Tuning an antibody Fv against a Vibrio STAS domain-containing protein

The target is a STAS domain-containing protein from Vibrio, its residues written without a prefix: MRESIAISQLKHALVASIQADLSAGILADFCHELLSQLAENYIHGVLIDMAGVKTLDRQDIEALIQISLHVQVMGRQCIFVGFRPGIVMGLMNLGVDTSALCCAADLEQGLVLLRESQERRDG

The starting Fv, numbered sequentially along its heavy (H:) and light (L:) chains, is: VH: QVQLVQSGAEVKKPGASVKVSCKASGYTFTKYYINWMRQAPGQGLEWMGWIEAGDGSTKYADKFQGRVTFTLDTSISTAYMELSRLRSDDTAVYYCARDNYDDDDFDYWGQGTLVTVSS VL: DVVMTQSPLSLPVTLGQPASISCRSSQSVSRSIISGFLHWYLQKPGQSPQLLIYKLSKRASGVPDRFSGSGSGTDFTLKISRVEAEDVGVYYCMQAFDEPLTFGQGTKLEIK

Predicted complex (target, then binder):
């Protein structure tokens, strides 16, 4: 089992499941692989599953925000799913601006949001 | 009342192509995916890929890439699977199944189409 | 590709007794992904497969409550609390958390 961020394909979505402690190197490799896969397929968006994340420092969240911005520059959505309540409170205590993050309660809701966004763009 | 009805059995020679139809009724065809599976005699199930009925986008399992094509005729709520350059080990029952967008469960299946490839 | 391994492959059971079918994935993924994307199908003799359990533990429409699903990590289980004659057939687990979608080899349940 890799200690990096795995990326799975679920139809038109890429799902990144965070299961390991994050580092700048892990996040840089993740960003590179993610953007490479976004370029190759009919992928409408990315879901970043945070349900396994119990602690998150400023450096890590700022890197995740930058990854989200890169996805958006490519014209795709990036949705964070499953933030634990303690993570949300921790980010507020760190003074991180989370207003730029698109969030959903869980993976199922994230997929719904992705589908609804695609329908608006197509219509 | 949801129903998927497939075309009848086919007998083909190696090197030929086969096109199986899957006609849907009882739901809004363009809101769902159609997946294709096959089952060789006495064997388990093998996923071949999906087509999104709403926009025609496709995903093919790597094993079938280059030999299989999924198409639609939305005016008659029908999906098609065409498999080319047939071999004897393509002998199987081919199934279509509906899935929803969110979790890829296959809640309704066609009755299956036996394709026999014999030399 | 994710490999799904079922055991046993043949399961003779006495009517009214419990049955348990194991399914193991070659890859460990987060619980939130697995719970949304692990499904079970039953193929009765001469029929197409039918959805039995979806999202790890949810029963499909019309499926009696004697069927239950559970699992964690790489290990998943389908249980039948009390086997009835209509339960005969081949049971397949399927993972839908990483394409290509893959099925277990099947478990043939028979009344002995």
């Amino acid at each position: 089992m890799r200690e990096s961020i795995a990326i799975s394909q679920l139809k038109h979505a890429l799902v990144a499941s965070i299961q390991a402690d994050l580092s700048a190197g892990i996040l840089a490799d993740f960003c590179h692989e993610l953007l490479s896969q976004l370029a190759e397929n009919y992928i409408h968006g990315v879901l970043i599953d945070m349900a396994g994340v119990k602690t998150l420092d400023r450096q890590d969240i700022e890197a995740l925000i930058q990854i989200s911005l890169h996805v958006q520059v490519m014209g795709r959505q990036c949705i964070f799913v499953g933030f634990r309540p303690g993570i949300v409170m921790g980010l507020m205590n760190l003074g991180v601006d989370t207003s730029a993050l698109c969030c959903a309660a869980d993976l199922e809701q994230g997929l719904v949001l992705l589908r609804e966004s695609q329908e608006r763009r197509d219509g | 009342q949801v129903q998927l009805v497939q075309s009848g059995a086919e007998v083909k020679k190696p090197g030929a192509s086969v096109k199986v139809s899957c006609k849907a009724s009882g739901y809004t065809f363009t809101k769902y995916y159609i997946n294709w599976m096959r089952q060789a005699p006495g064997q388990g199930l093998e996923w071949m890929g999906w087509i999104e009925a709403g926009d025609g986008s496709t995903k093919y399992a790597d094993k079938f890439q280059g030999r299989v094509t999924f198409t639609l005729d939305t005016s008659i709520s029908t999906a098609y699977m065409e498999l080319s350059r047939l071999r004897s080990d393509d002998t199987a029952v081919y199934y279509c199944a509906r899935d929803n967008y969110d979790d890829d469960d296959f809640d309704y299946w066609g009755q299956g189409t036996l394709v026999t490839v014999s030399s | 590709d994710v490999v799904m391994t079922q055991s046993p492959l043949s399961l003779p059971v006495t009517l009214g007794q419990p049955a348990s079918i194991s399914c193991r994935s070659s890859q460990s993924v987060s619980r939130s992904i697995i719970s949304g994307f692990l499904h079970w199908y039953l193929q009765k003799p001469g029929q197409s497969p039918q959805l039995l359990i979806y999202k790890l533990s949810k029963r499909a429409s019309g499926v009696p409550d004697r069927f239950s699903g559970s699992g964690s990590g790489t290990d998943f289980t389908l249980k039948i609390s009390r086997v009835e004659a209509e339960d005969v057939g081949v049971y397949y687990c399927m993972q839908a958390f990483d394409e290509p979608l893959t099925f277990g080899q099947g478990t043939k349940l028979e009344i002995k």

All structures and effects on binding are a prediction model's estimates, not measurements.

What does H:E52A/H:D104T do? H:E52 in CDR-H2 hydrogen-bonds to target H12, and H:D104 in CDR-H3 forms a salt bridge with K11 in the same target loop.

Result: Predicted affinity is about the same, and the start remains the parent sequence. Alanine loses the H12 bond, while threonine hydrogen-bonds to K11, perhaps making up for the lost bridge.

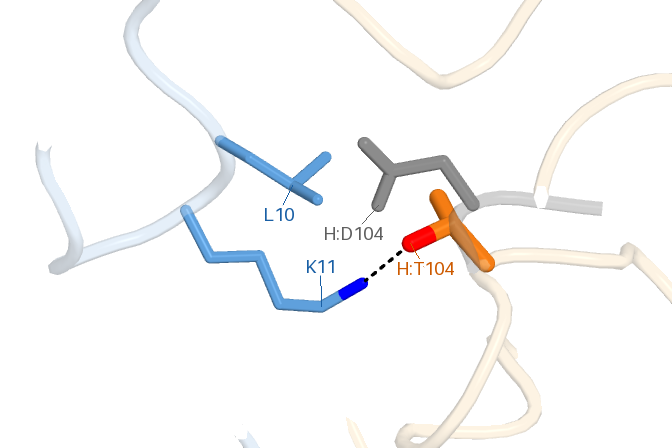
H:D104T beside L10 and K11, with the old side chain gray, the new one orange and target residues blue. Each close-up shows one of several predicted models, with close polar atoms joined by dashes; only those that persist from model to model count as bonds in the text.

How does H:N100S/L:F97Y fare? H:N100 in CDR-H3 and L:F97 in CDR-L3 make backbone hydrogen bonds to K11 and S8, respectively.

Result: Predicted affinity is lower, so the mutant is dropped. It cannot be placed reliably on the target, leaving the cause unclear.

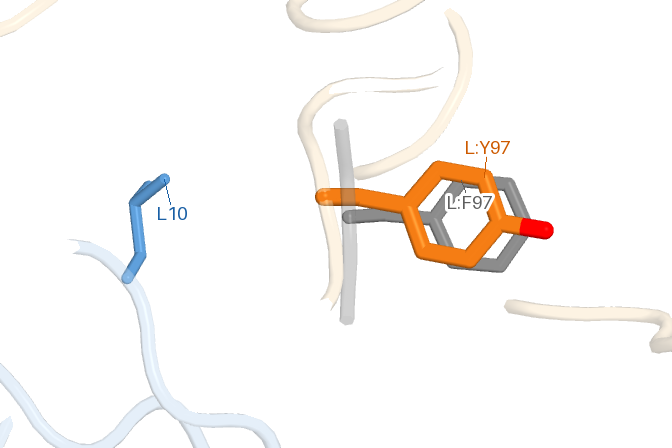
L:F97Y near target L10.

What about H:N100E/L:G36L? H:N100 has its backbone bond to K11, while L:G36 in CDR-L1 makes no lasting contact.

Result: The pair is predicted to stabilize the complex and enters the parent sequence. Glutamate keeps the backbone bond, and leucine rests against L107 and E108 on a target helix. Covering that surface plausibly helps, though neither swap is tested alone.

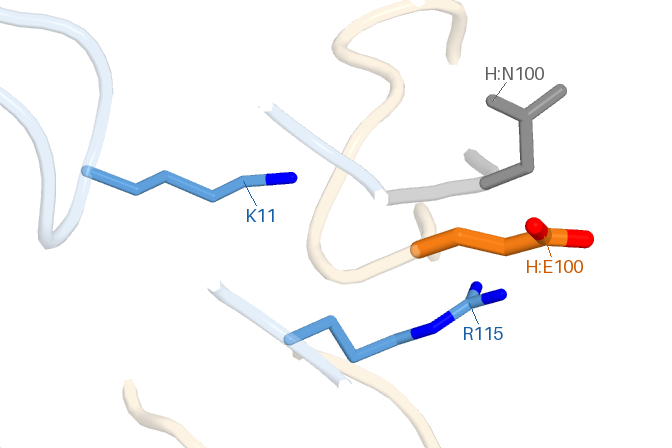
H:N100E with target K11 and R115.

What follows from H:D102R/L:D98E? H:D102 in CDR-H3 forms a salt bridge with R115. L:D98 in CDR-L3 lies against S8 and hydrogen-bonds to the Q9 backbone.

Result: Predicted affinity is far lower, and neither swap is kept. The modelled arrangement is uncertain, but arginine facing R115 would presumably turn attraction into repulsion. The longer glutamate may also contribute.

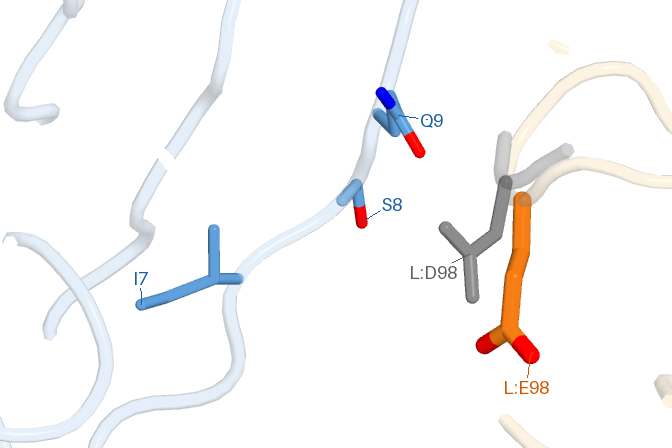
L:D98E, overlaid on the parent's pose, near target I7, S8 and Q9.

Does L:I33L matter? This CDR-L1 isoleucine only grazes V15, S17 and L107.

Result: Predicted affinity is higher, making this the parent sequence. Leucine settles against L10, V15 and L107, although some hydrogen bonds elsewhere disappear. Branching farther from the backbone probably lets it fit this hydrophobic patch more closely.

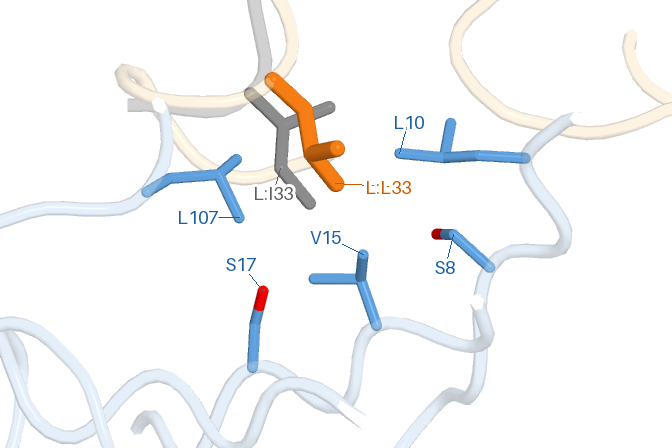
L:I33L among target L10, V15, S17 and L107.

What happens with H:E52A/L:L33I? H:E52 now only brushes H12, while L:L33 sits in the hydrophobic patch.

Result: The mutant is predicted to destabilize the complex greatly and is set aside. Isoleucine again makes only glancing contact. Since H:E52A was tolerated in an earlier pair, losing leucine is the likelier cause.

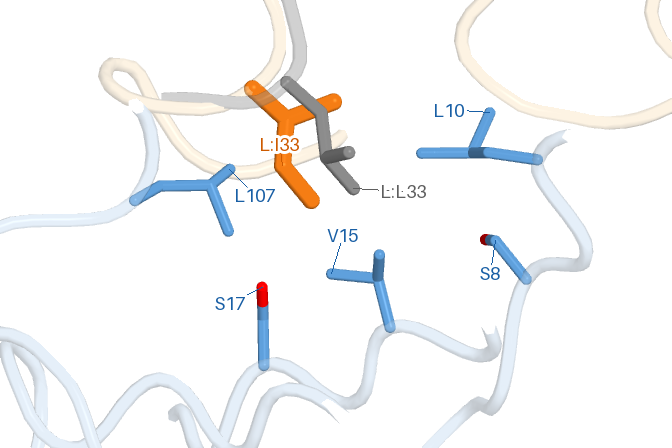
L:L33I among target L10, V15, S17 and L107.

How does L:S30R/L:L33S compare? L:S30, also in CDR-L1, skims S17, Q19 and D49, near where L:L33 meets L10, V15 and L107.

Result: The parent sequence stays, as predicted affinity is far lower. The binder shifts, serine retains only L107, and arginine makes little contact. A small polar side chain probably covers the patch poorly, though either swap could cause the shift.

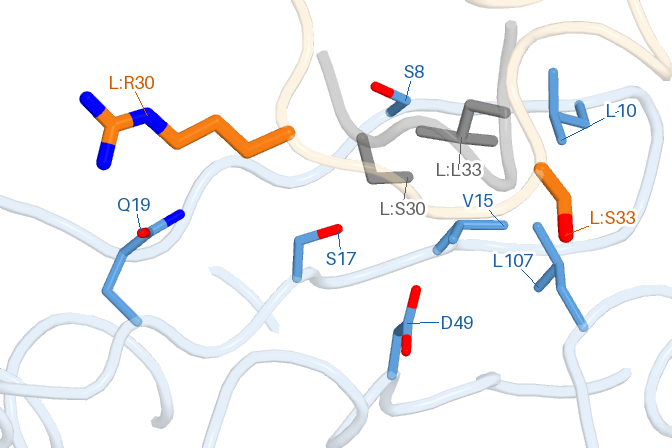
L:S30R/L:L33S with target L10, V15, S17, Q19, D49 and L107.

What comes of H:Y33S/L:F97Y? H:Y33 in CDR-H1 lies against K11 and H12 and hydrogen-bonds to the latter. L:F97 lightly contacts S8, Q9 and L10.

Result: Predicted affinity is higher, and both swaps join the parent sequence. Serine hydrogen-bonds to K11, H:E52 regains its H12 bond, and L:Y97 stays peripheral. A small hydroxyl side chain may suit the space around K11 better than a bulky ring.

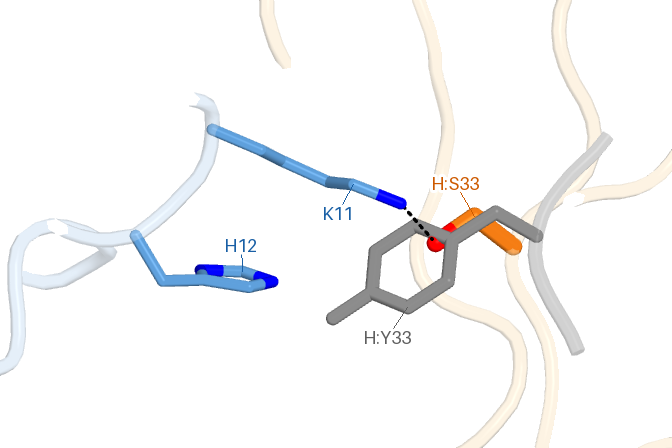
H:Y33S beside target K11 and H12.

What if L:Y97F is made alone? The tyrosine only skirts S8, Q9 and L10.

Result: Predicted affinity is essentially unchanged, and tyrosine stays. Phenylalanine is just as peripheral. This points to H:Y33S as the source of the preceding gain, and hints that H:N100S caused the second mutant's loss.

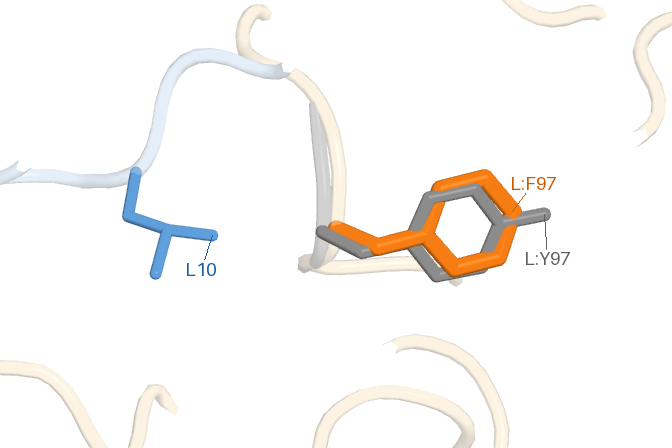
L:Y97F near target L10.

What does the charge reversal H:E100R do? The glutamate has a backbone hydrogen bond to K11.

Result: The swap is predicted to leave the complex about as stable and is not adopted. Arginine keeps the same bond, suggesting that charge matters little here and that L:G36L may account for the third mutant's gain.

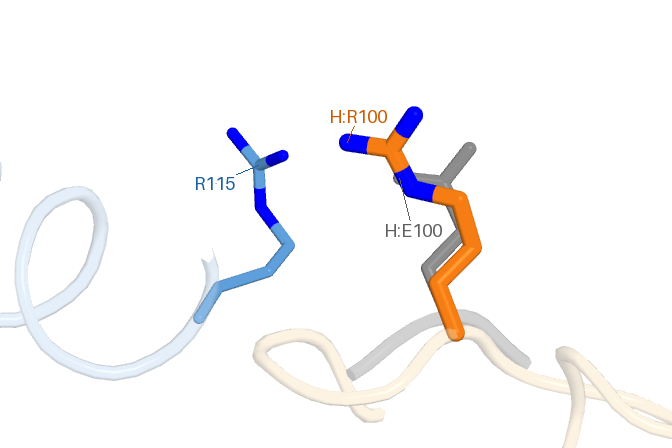
H:E100R near target R115.

How about L:S30P/L:L33I? L:S30 is just within reach of S17 and D49, while L:L33 now presses against V15 and L107.

Result: Predicted affinity is much lower, so the parent sequence stands. Isoleucine keeps L107 but loses V15, consistent with its poorer fit before. Proline contacts little and may also constrain the loop.

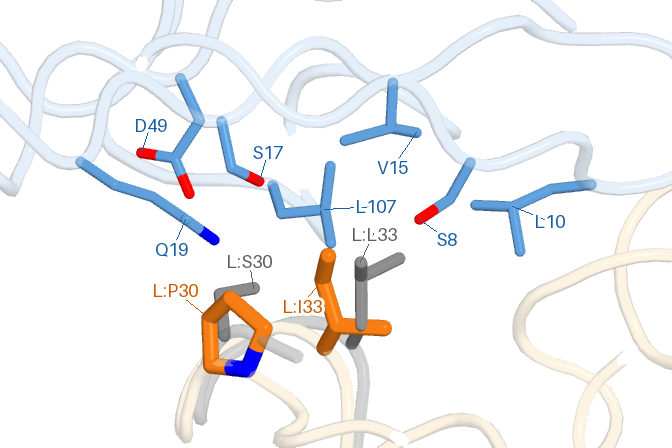
L:S30P/L:L33I with target V15, S17, Q19, D49 and L107.

Where does H:K59M/L:D98T lead? H:K59 in CDR-H2 leans on Y42, and L:D98 hydrogen-bonds to the Q9 backbone.

Result: These swaps are predicted to destabilize the complex strongly and are discarded. Methionine still meets Y42, while threonine bonds to S8 instead of Q9. Both mutants that replace L:D98 fare badly, suggesting that aspartate matters, but neither isolates it.

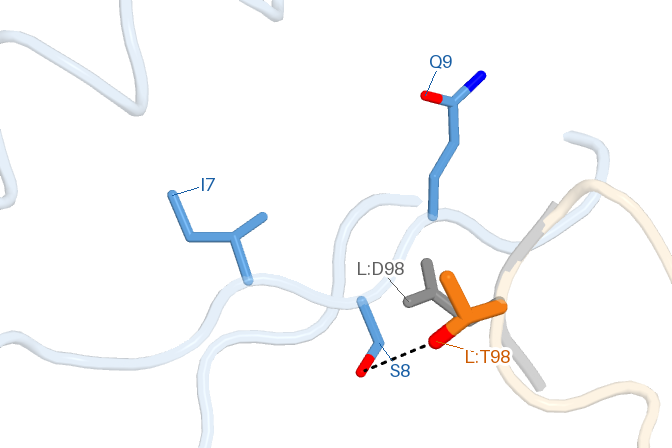
L:D98T beside target I7, S8 and Q9.

What is the effect of H:D99V/L:S30L? H:D99 in CDR-H3 forms a salt bridge with K11, and L:S30 grazes S17 and D49.

Result: With predicted affinity far lower, the mutant is dropped. No dependable arrangement emerges. Depriving K11 of an acidic partner is a plausible cause, though leucine could also be unwelcome near polar S17 and D49.

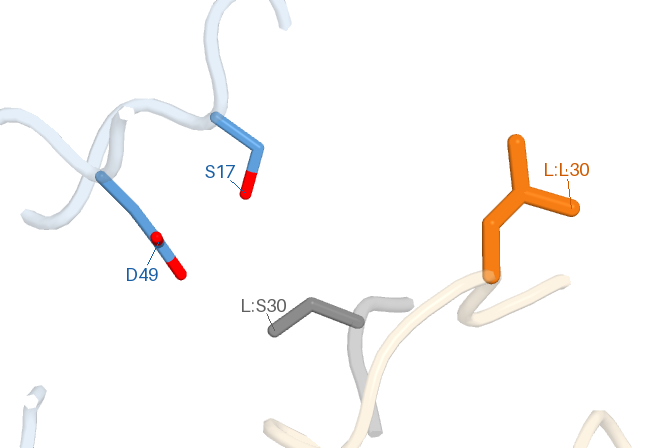
L:S30L, overlaid on the parent's pose, near target S17 and D49.

And what of L:F37L/L:E99L? L:F37 in CDR-L1 contacts L10 and L111, while L:E99 in CDR-L3 pairs backbone to backbone with Q9 on a target strand.

Result: Predicted affinity is much lower, and neither swap is retained. L:L37 loses L111, while L:L99 keeps the backbone bond and adds contact with Q9 and L10. Losing the ring's reach or the glutamate's charge may outweigh that addition.

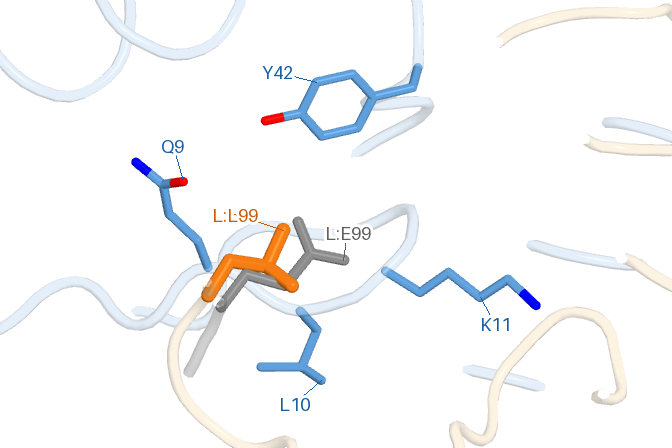
L:E99L with target Q9, L10, K11 and Y42.

The best design overall carries H:Y33S/H:N100E/L:I33L/L:G36L/L:F97Y. Its interface is modelled with confidence, and its predicted affinity is far higher than the start's: VH: QVQLVQSGAEVKKPGASVKVSCKASGYTFTKYSINWMRQAPGQGLEWMGWIEAGDGSTKYADKFQGRVTFTLDTSISTAYMELSRLRSDDTAVYYCARDEYDDDDFDYWGQGTLVTVSS VL: DVVMTQSPLSLPVTLGQPASISCRSSQSVSRSLISLFLHWYLQKPGQSPQLLIYKLSKRASGVPDRFSGSGSGTDFTLKISRVEAEDVGVYYCMQAYDEPLTFGQGTKLEIK

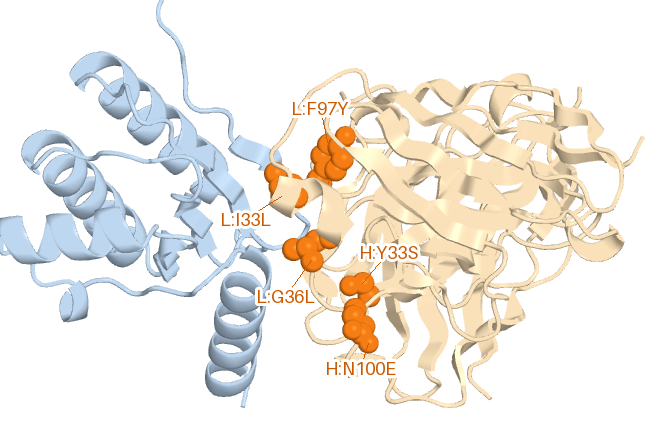
The final complex, with the target pale blue, the binder pale orange and side chains that differ from the start as orange spheres.

The predictions favor a binder that surrounds target K11 with polar partners: a small serine at H:33 and aspartates at H:99 and H:104, though threonine appears acceptable at the latter. Nearby, aromatic H:W50 and H:Y101 lie against H12. Across L10, V15, L107 and L111, they favor a hydrophobic CDR-L1, most clearly leucine at L:33, and probably leucine at L:36 and phenylalanine at L:37. Either charge suits H:100, and either phenylalanine or tyrosine suits L:97.

The predictions argue against isoleucine at L:33 and tyrosine at H:33. On the weaker evidence of paired swaps, they also discourage serine at L:33 or H:100, a positive charge at H:102 opposite R115, and replacing H:D99, L:D98 or L:S30.